Changing a nanobody against a RelE/ParE family toxin

The target is a type II toxin-antitoxin system RelE/ParE family toxin from a Deltaproteobacteria bacterium: MKITLTEAFQRDAKTLAAPEQAALLEVLLKIPASLKDLHRHQGLGLRKIHASGVFEARVGLGLRIVFGYRENEIFLHRVGTHEDVRRYLKSL

The starting nanobody, numbered sequentially along its chain, is: QVQLQESGGGLVQPGGSLRLSCAASGTSIKYSALGWYRQAPGKERELVASIKLGNKLKYAESVEGRFTISRDNVKNTLYLQMNSLKPEDTAMYYCRDILFGSWGQGTQVTVSS

Predicted structure:
């Protein structure tokens, strides 16, 4: 499983407080397994939001992560508040 | 696995036209966000035209009105129709699947007298 971090995602992650960065790391470690068994995505709120292979998941209580998933590749787009993610998705 | 292959570049005189093609394999482009980028010698790669997820088109100001991006979902191919070409359009042109960061190898467009 290859995971690519975009520059935008890295900038988003750097703005997070230390507890949020820890939560992000935990979610990133869980996403590959959860993608292979979507019935076990409870707690992450993992869902496919576009036929193109765009997904979102929860990060802690107040954050969302947006990424692309196709075959053996994960492409991290953004992490932010629900409003940040909603705004980003409209821009796609 | 996913492959993007550009074609249609070449040498053309100012005012001429070219149509670039980007054949995709290993995935369907029907739902993807797609773009054409270009890189002139000594410059950074820049967006020329894109098709967003909502099928809205975006063009760089320098090519608007002259270039047209389109997609053929049956042939799984992205196109760039370039009209009224200028010497400043000379560059290597790349297609890209924006959502996954995939790039083609590029096709050279040279506009010269």
């Amino acid at each position: 499983m290859k995971i690519t971090l975009t520059e935008a995602f890295q900038r988003d992650a750097k703005t997070l407080a230390a507890p949020e960065q820890a939560a992000l790391l935990e979610v990133l470690l869980k996403i590959p397994a959860s993608l292979k068994d979507l019935h076990r995505h409870q707690g992450l709120g993992l869902r496919k939001i576009h036929a193109s292979g765009v997904f979102e998941a929860r990060v802690g209580l107040g954050l969302r992560i947006v990424f692309g998933y196709r075959e053996n590749e994960i492409f991290l787009h953004r992490v932010g508040t629900h409003e940040d993610v909603r705004r980003y998705l409209k821009s796609l | 696995q996913v492959q993007l292959q550009e074609s249609g570049g070449g040498l053309v005189q100012p005012g001429g036209s070219l149509r670039l093609s980007c054949a995709a394999s290993g995935t369907s482009i029907k739902y993807s966000a797609l773009g054409w980028y270009r890189q002139a010698p000594g410059k950074e790669r820049e967006l020329v035209a894109s098709i967003k997820l909502g099928n809205k088109l975006k063009y760089a100001e320098s090519v608007e009105g002259r270039f047209t991006i389109s997609r053929d979902n049956v042939k799984n191919t992205l196109y760039l129709q370039m009209n009224s070409l200028k010497p400043e359009d000379t560059a290597m042109y790349y297609c890209r699947d924006i959502l996954f960061g995939s790039w083609g190898q590029g096709t050279q467009v040279t506009v010269s007298s």

All structures and binding effects described here are predicted by computation, and none is measured in a laboratory.

Design 1. The starting nanobody, the first parent, receives Gly26Ala in CDR1 and Asp97His and Ser102Phe in CDR3. Gly26 grazes target Glu71, while Asp97 forms a salt bridge and Ser102 a hydrogen bond with target Arg70. Given these changes, the design is expected to fall far short of the parent in binding. It has no reliable placement on the target. Removing both polar partners of that arginine is a plausible cause, although no change is tested alone.

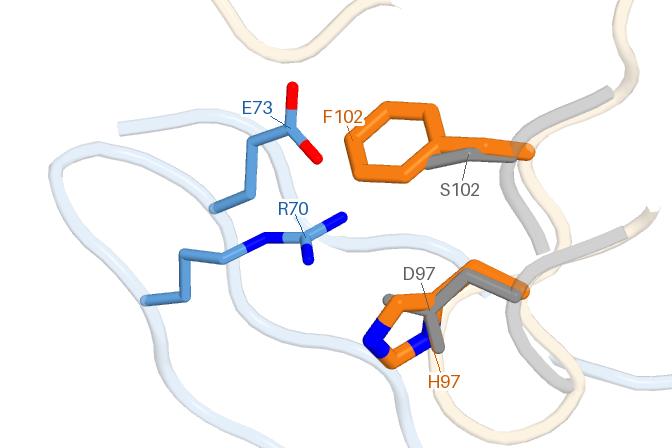
Ser102Phe and Asp97His, overlaid on the parent's pose near target Arg70 and Glu73, with old side chains gray, new ones orange and target residues blue. Here and below, any dashes link polar atoms that lie close in one sampled model; only those that persist from model to model count as bonds in the text.

Design 2. Here Ala33Ile in CDR1, Gly54Glu in CDR2 and Gly101Gln in CDR3 are examined. Ala33 and Gly54 have no lasting contact, and Gly101 only brushes target Phe75. Predicted binding is enhanced, and this design becomes the parent. Ile33 packs against target Ser52 and Leu92, Gln101 reaches target Thr6 and Phe75, and Glu54 stays clear. Binder Leu99 gains target Gly68 but loses Leu92, and binder Tyr31 loses target Ser52. The larger side chains at 33 and 101 may fill empty space at the interface, but the credit cannot be divided.

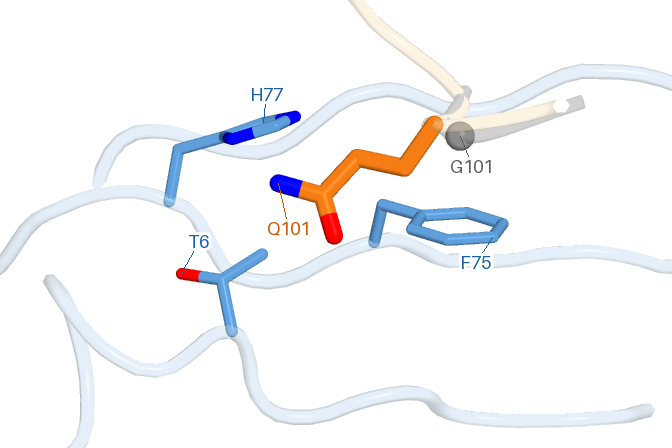
Gly101Gln with target Thr6, Phe75 and His77.

Design 3. Phe100Leu replaces a CDR3 ring that lies against target Gly68, Tyr69, Arg70 and Phe75. The substitution is predicted to reduce affinity sharply, and the parent is kept. No dependable complex emerges. Leucine is also hydrophobic, so this patch of target strands probably needs the broad, flat face of the ring.

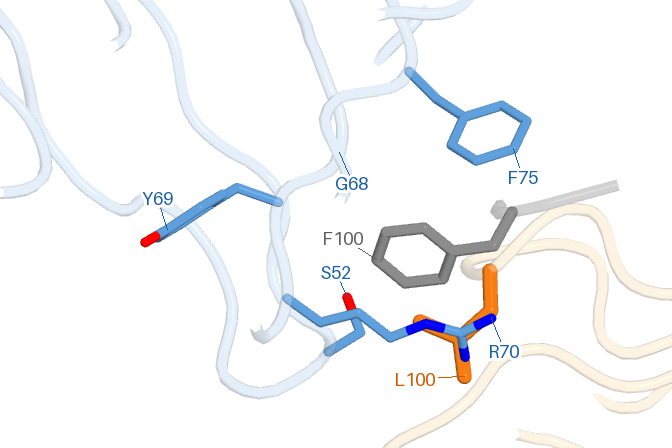
Phe100Leu, overlaid on the parent's pose, with target Ser52, Gly68, Tyr69, Arg70 and Phe75.

Design 4. Tyr31Lys changes a CDR1 residue that rests on target Ala51. Given this change, the design is expected to roughly equal the parent in binding, and it is not carried forward. Lys31 only skims target Ala51 and Ser52, which suggests that the tyrosine's packing on this loop contributes little.

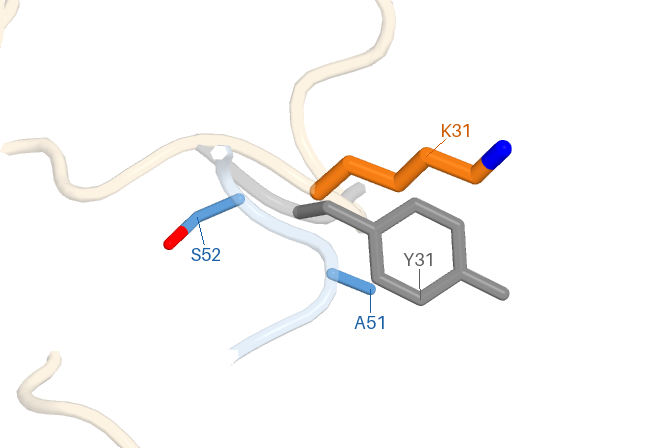
Tyr31Lys with target Ala51 and Ser52.

Design 5. Here Leu99Glu is examined. In CDR3, Leu99 packs against target Ser52, Val54, Gly68 and His77, and its backbone hydrogen-bonds to that histidine. Predicted binding is greatly diminished, so the parent stays. The position of the nanobody becomes uncertain. A carboxylate is costly to strip of water, and this largely uncharged site probably offers little in return.

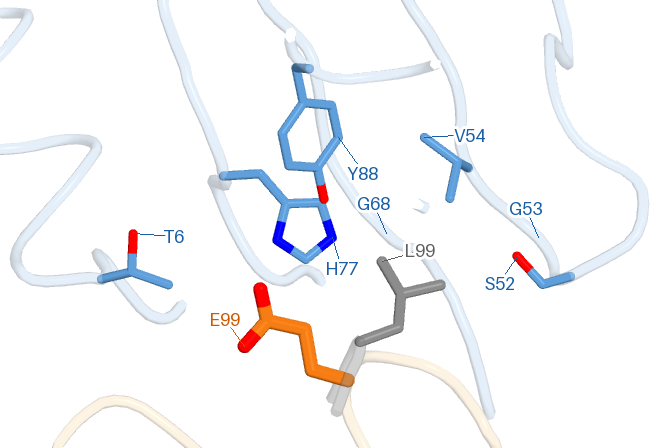
Leu99Glu with target Thr6, Ser52, Gly53, Val54, Gly68, His77 and Tyr88.

Design 6. Thr27Arg and Ile33Tyr in CDR1 accompany Phe100Ile. Thr27 lightly touches target Arg70, Ile33 meets target Ser52 and Leu92, and Phe100 covers target Gly68 through Arg70 and Phe75. These substitutions are predicted to reduce affinity severely and are dropped. The model yields no trustworthy arrangement. Design 3 suggests that losing the ring at 100 could suffice, so little can be concluded about the other two changes.

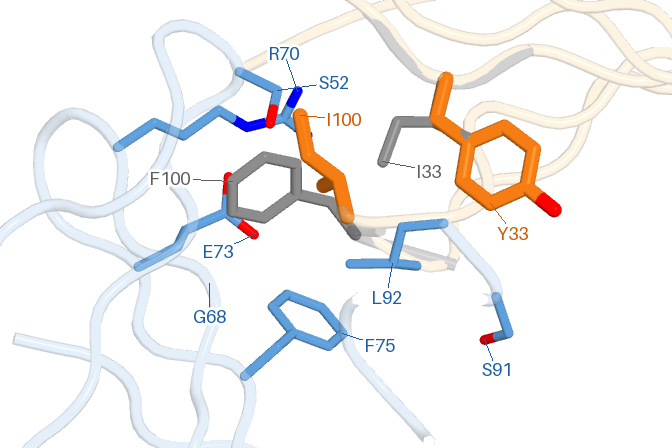
Phe100Ile and Ile33Tyr, overlaid on the parent's pose, with target Ser52, Gly68, Arg70, Glu73, Phe75, Ser91 and Leu92.

Design 7. Leu99Pro alters the residue that packs around target Val54 and bonds through its backbone to target His77. Given this change, the design is expected to bind far less well than the parent, which is retained. No clear binding mode is found. Proline lacks both leucine's reach and a backbone NH, and it restricts the loop's shape, so packing and hydrogen bonding may both suffer.

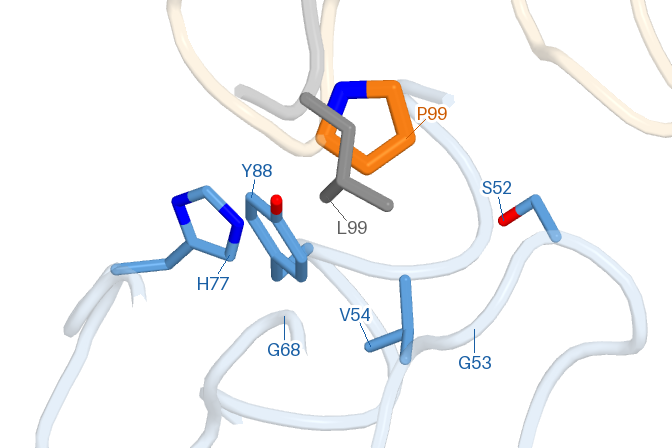
Leu99Pro with target Ser52, Gly53, Val54, Gly68, His77 and Tyr88.

Design 8. Here Ile33Phe, Lys52Asn in CDR2 and Ser102Gly are examined. Ile33 contacts target Ser52 and Leu92. Lys52 packs on target Ser91 and Leu92 and hydrogen-bonds to the Ser91 backbone, while Ser102 now just grazes target Arg70. Predicted binding is diminished, and the parent stands. Phe33 and Asn52 keep only Leu92, and Gly102 makes no lasting contact. Binder Leu53 gains target Ser52, but binder Leu99 loses target Val54 and Gly68, and Gln101 loses target Thr6. The combination appears to loosen the seating of CDR3.

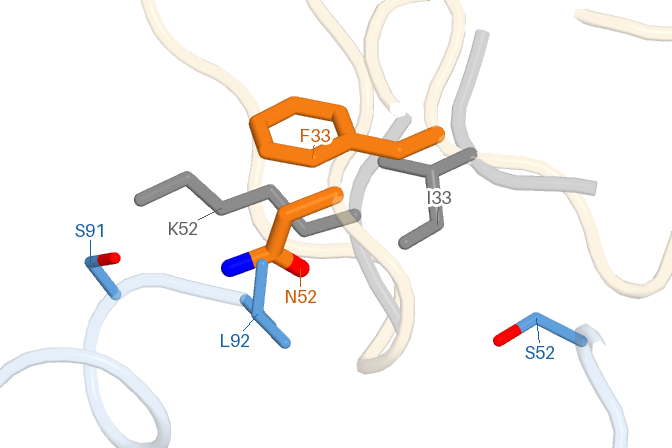
Lys52Asn and Ile33Phe with target Ser52, Ser91 and Leu92.

Design 9. Leu53Ile reshapes a CDR2 side chain that packs against target His50 and Leu92. The substitution is predicted to enhance affinity, giving a new parent. Ile53 keeps both contacts, and its backbone hydrogen-bonds to His50 and to the backbone of Leu92, the latter bond also being present in the starting design. Isoleucine branches close to the main chain and favors extended conformations, which may steady this stretch against the target's C-terminal residue.

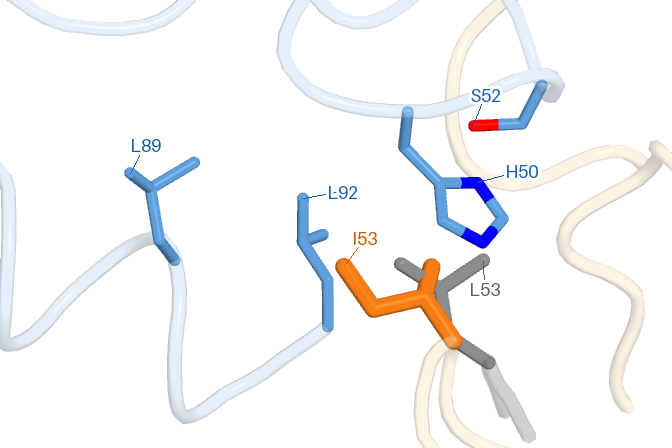
Leu53Ile with target His50, Ser52, Leu89 and Leu92.

Design 10. Tyr31Asp is combined with two reversions, Ile53Leu and Gln101Gly. Tyr31 rests on target Ala51, Ile53 packs and hydrogen-bonds with target His50 and Leu92, and Gln101 lies against target Thr6 and Phe75. Given these changes, the design is expected to fall well short of the parent in binding and is set aside. Asp31 only brushes target Ala51 and Ser52, Leu53 lacks the His50 bond, and Gly101 retains just a faint touch on Phe75. Binder Ile33 also loses target Ser52. Undoing changes from both earlier gains probably accounts for some of the drop.

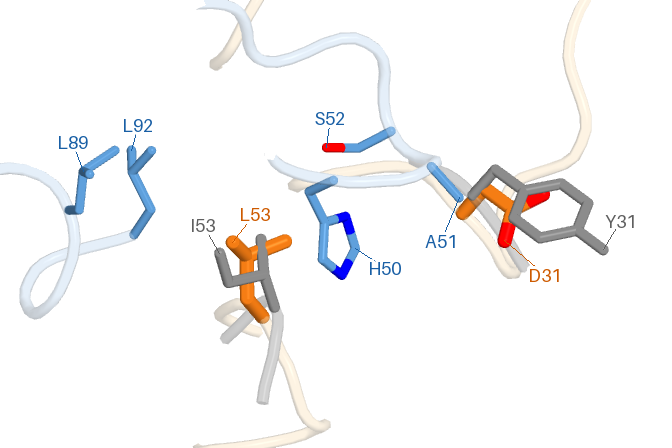
Ile53Leu and Tyr31Asp with target His50, Ala51, Ser52, Leu89 and Leu92.

Design 11. Here Lys58Glu is examined, at a CDR2 position with no persistent target contact. Predicted binding is essentially unaffected, and Lys58 is kept. Glu58 also stays clear of the target, which likely explains why the charge reversal is tolerated. The bond from binder Ile53 to target His50 disappears without evident cost, so it is a doubtful explanation for the gain in design 9.

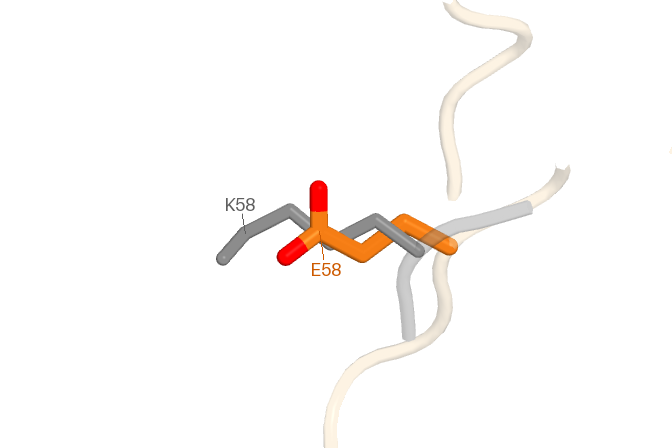
Lys58Glu, with no target residue near enough to be drawn.

Design 12. Tyr31Arg, Ile33Val and Leu99Pro are made together. Tyr31 meets target Ala51, and Ile33 meets target Ser52 and Leu92. Leu99 packs on target Gly53, Val54, Gly68 and His77, with its backbone bond to His77. The substitutions are predicted to reduce affinity greatly, leaving the parent in place. The complex cannot be modelled with confidence. Proline at 99 has this effect alone in design 7 and probably masks whatever the CDR1 changes do.

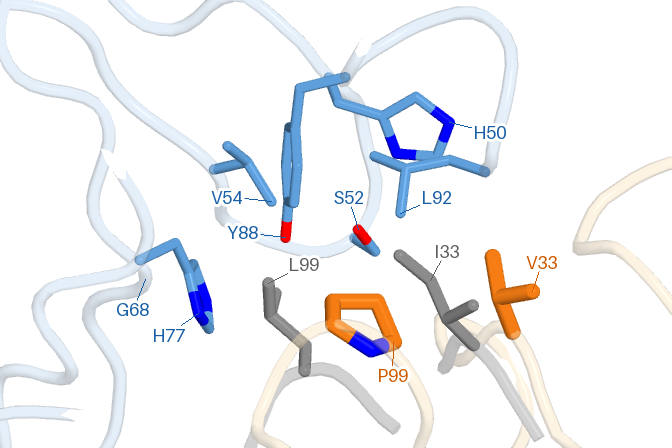
Leu99Pro and Ile33Val with target His50, Ser52, Val54, Gly68, His77, Tyr88 and Leu92.

Design 13. Ile53Arg changes the residue that packs and forms backbone hydrogen bonds with target His50 and Leu92. Given this change, the design is expected to trail the parent by a wide margin in binding, and Ile53 is retained. Arg53 still touches both residues but makes neither bond. Binder Leu99 loses target Gly68, and Gln101 loses target Thr6. A long, charged side chain seems to fit poorly here and to disturb contacts as far away as CDR3.

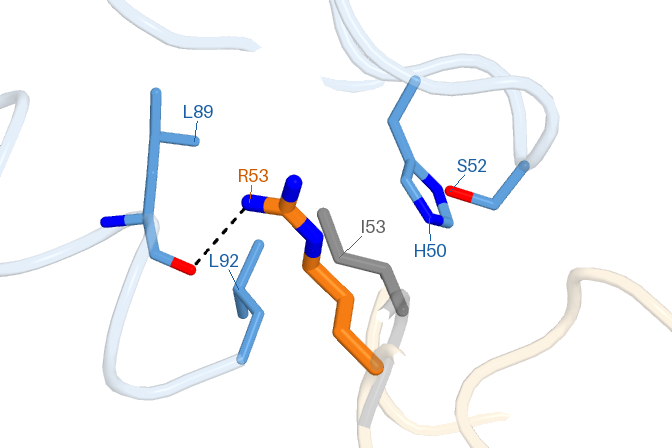
Ile53Arg with target His50, Ser52, Leu89 and Leu92.

Design 14. Here Phe100Ser is examined, replacing the ring that spans target Gly68, Tyr69, Arg70 and Phe75. Predicted binding is strongly diminished, and the parent is unchanged. Ser100 reaches only Phe75. Binder Leu99 picks up target Arg70, but binder Tyr31 loses target Ala51 and Ile53 loses its hydrogen bonds. Such widespread losses suggest that the ring helps position the whole nanobody.

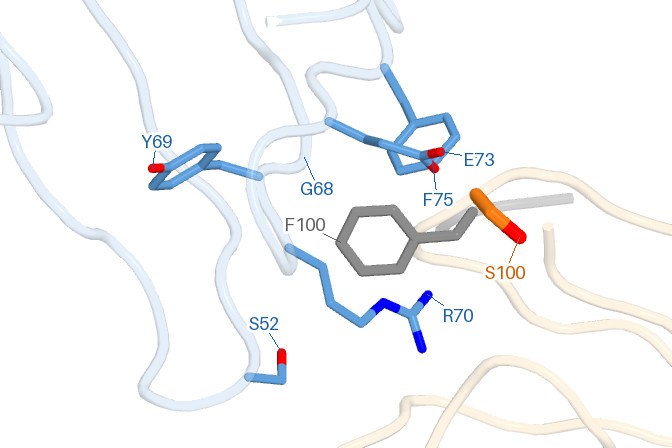
Phe100Ser with target Ser52, Gly68, Tyr69, Arg70, Glu73 and Phe75.

Design 15. Ser32Ala removes a hydroxyl from a CDR1 residue with no stable target contact. The substitution is predicted to enhance affinity, and this design becomes the parent. Ala32 does not engage the target either, and the bond from binder Ile53 to target His50 is lost. The contacts do not explain the gain, though alanine might help settle the loop beside Ile33.

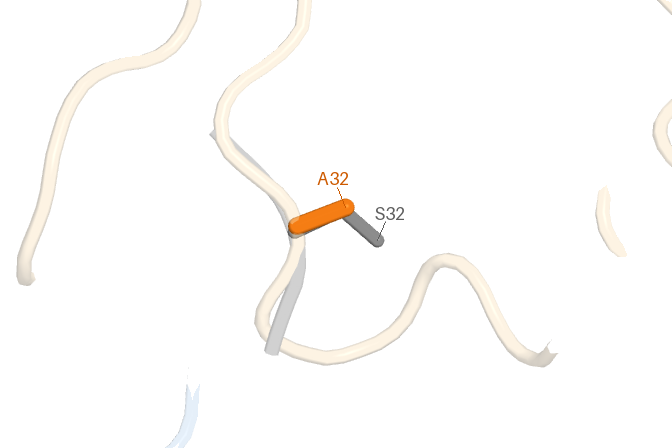
Ser32Ala, with no target residue within drawing range.

Design 16. Asp97Ser, Leu99Asn and Phe100Tyr all fall in CDR3. Asp97 pairs with target Arg70, Leu99 packs on target Ser52 through Val54, Gly68 and His77, and Phe100 covers target Gly68 through Arg70 and Phe75. Given these changes, the design is expected to bind much more weakly than the parent and is discarded. It has no convincing placement. Losing the salt bridge and making position 99 polar could each be costly, so tyrosine at 100 cannot be judged separately.

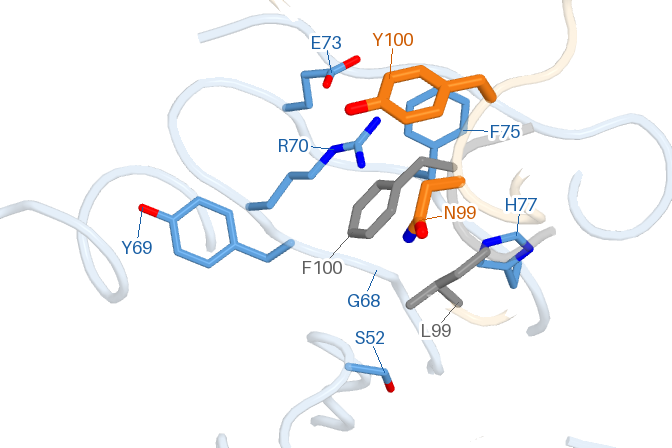
Leu99Asn and Phe100Tyr, overlaid on the parent's pose, with target Ser52, Gly68, Tyr69, Arg70, Glu73, Phe75 and His77.

Design 17. Here Ile33Ala, Glu54Ala and Gln101Gly are examined. Ile33 packs against target Ser52 and Leu92, Glu54 grazes target His50, and Gln101 contacts target Thr6 and Phe75. Predicted binding is greatly diminished, and the parent is kept. The model no longer settles on a reliable complex. These changes largely undo design 2, supporting the value of its side chains as a group.

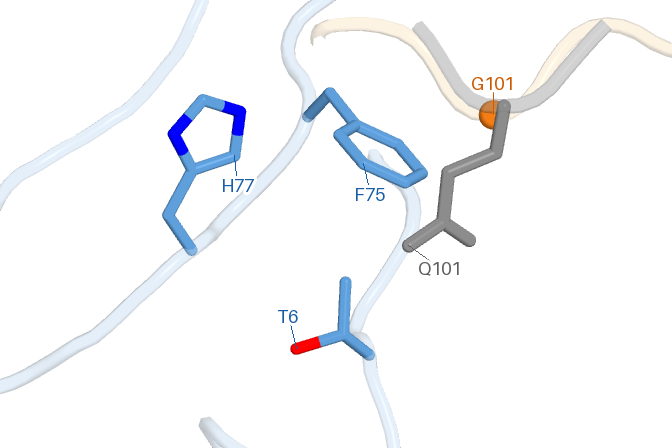
Gln101Gly with target Thr6, Phe75 and His77.

Design 18. Lys56Arg changes a CDR2 residue that has no regular contact with the target. The substitution is predicted to be about neutral for affinity and is not adopted. Arg56 hydrogen-bonds to the backbone of target Leu92. A bond at the edge of the interface may only repay the cost of displacing water and immobilizing a flexible side chain.

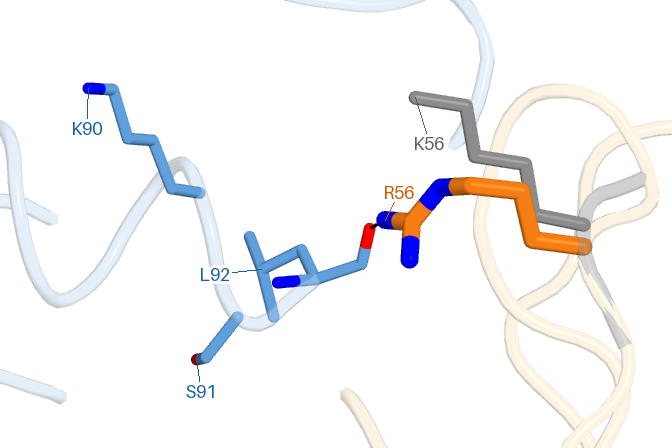
Lys56Arg with target Lys90, Ser91 and Leu92.

The best overall is design 15, which carries Ser32Ala, Ala33Ile, Leu53Ile, Gly54Glu and Gly101Gln. It is predicted to bind far better than the starting nanobody, with a confidently modelled interface.

Its sequence is: QVQLQESGGGLVQPGGSLRLSCAASGTSIKYAILGWYRQAPGKERELVASIKIENKLKYAESVEGRFTISRDNVKNTLYLQMNSLKPEDTAMYYCRDILFQSWGQGTQVTVSS

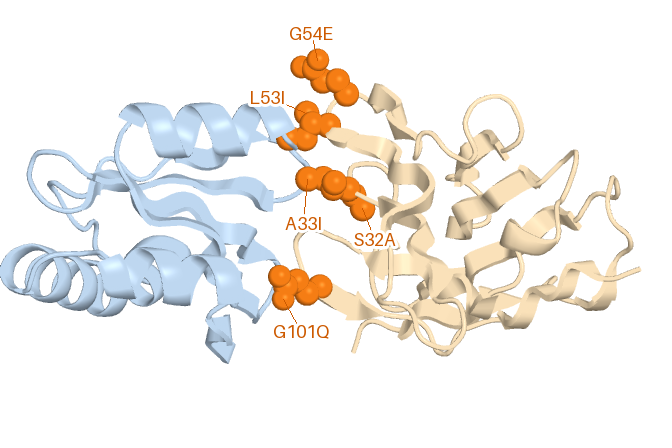
The whole final complex, with the target pale blue, the binder pale orange and side chains that differ from the start as orange spheres.

The predictions favor a CDR3 that lays hydrophobic side chains on the target's strands. Binder position 99 suits leucine, packed around target Val54 and Gly68 with a backbone bond to His77. Position 100 suits phenylalanine, lying across target Gly68 through Arg70 and Phe75. Beside them, binder Asp97 pairs with target Arg70, which framework Val2 also touches, and Gln101 reaches target Thr6 and Phe75.

Around target His50, Ser52 and Leu92, the predictions favor compact, branched hydrophobic side chains: isoleucine at binder positions 33 and 53, with Lys52 alongside and alanine at 32. Support for Ile33, Lys52, Glu54, Asp97 and Gln101 comes only from combined changes. Binder positions 31, 56 and 58 tolerate the single changes tried but gain nothing from them.

The predictions argue against glutamate or proline at binder position 99, giving up the aromatic ring at 100, arginine at 53, and shrinking 33, 54 and 101 together.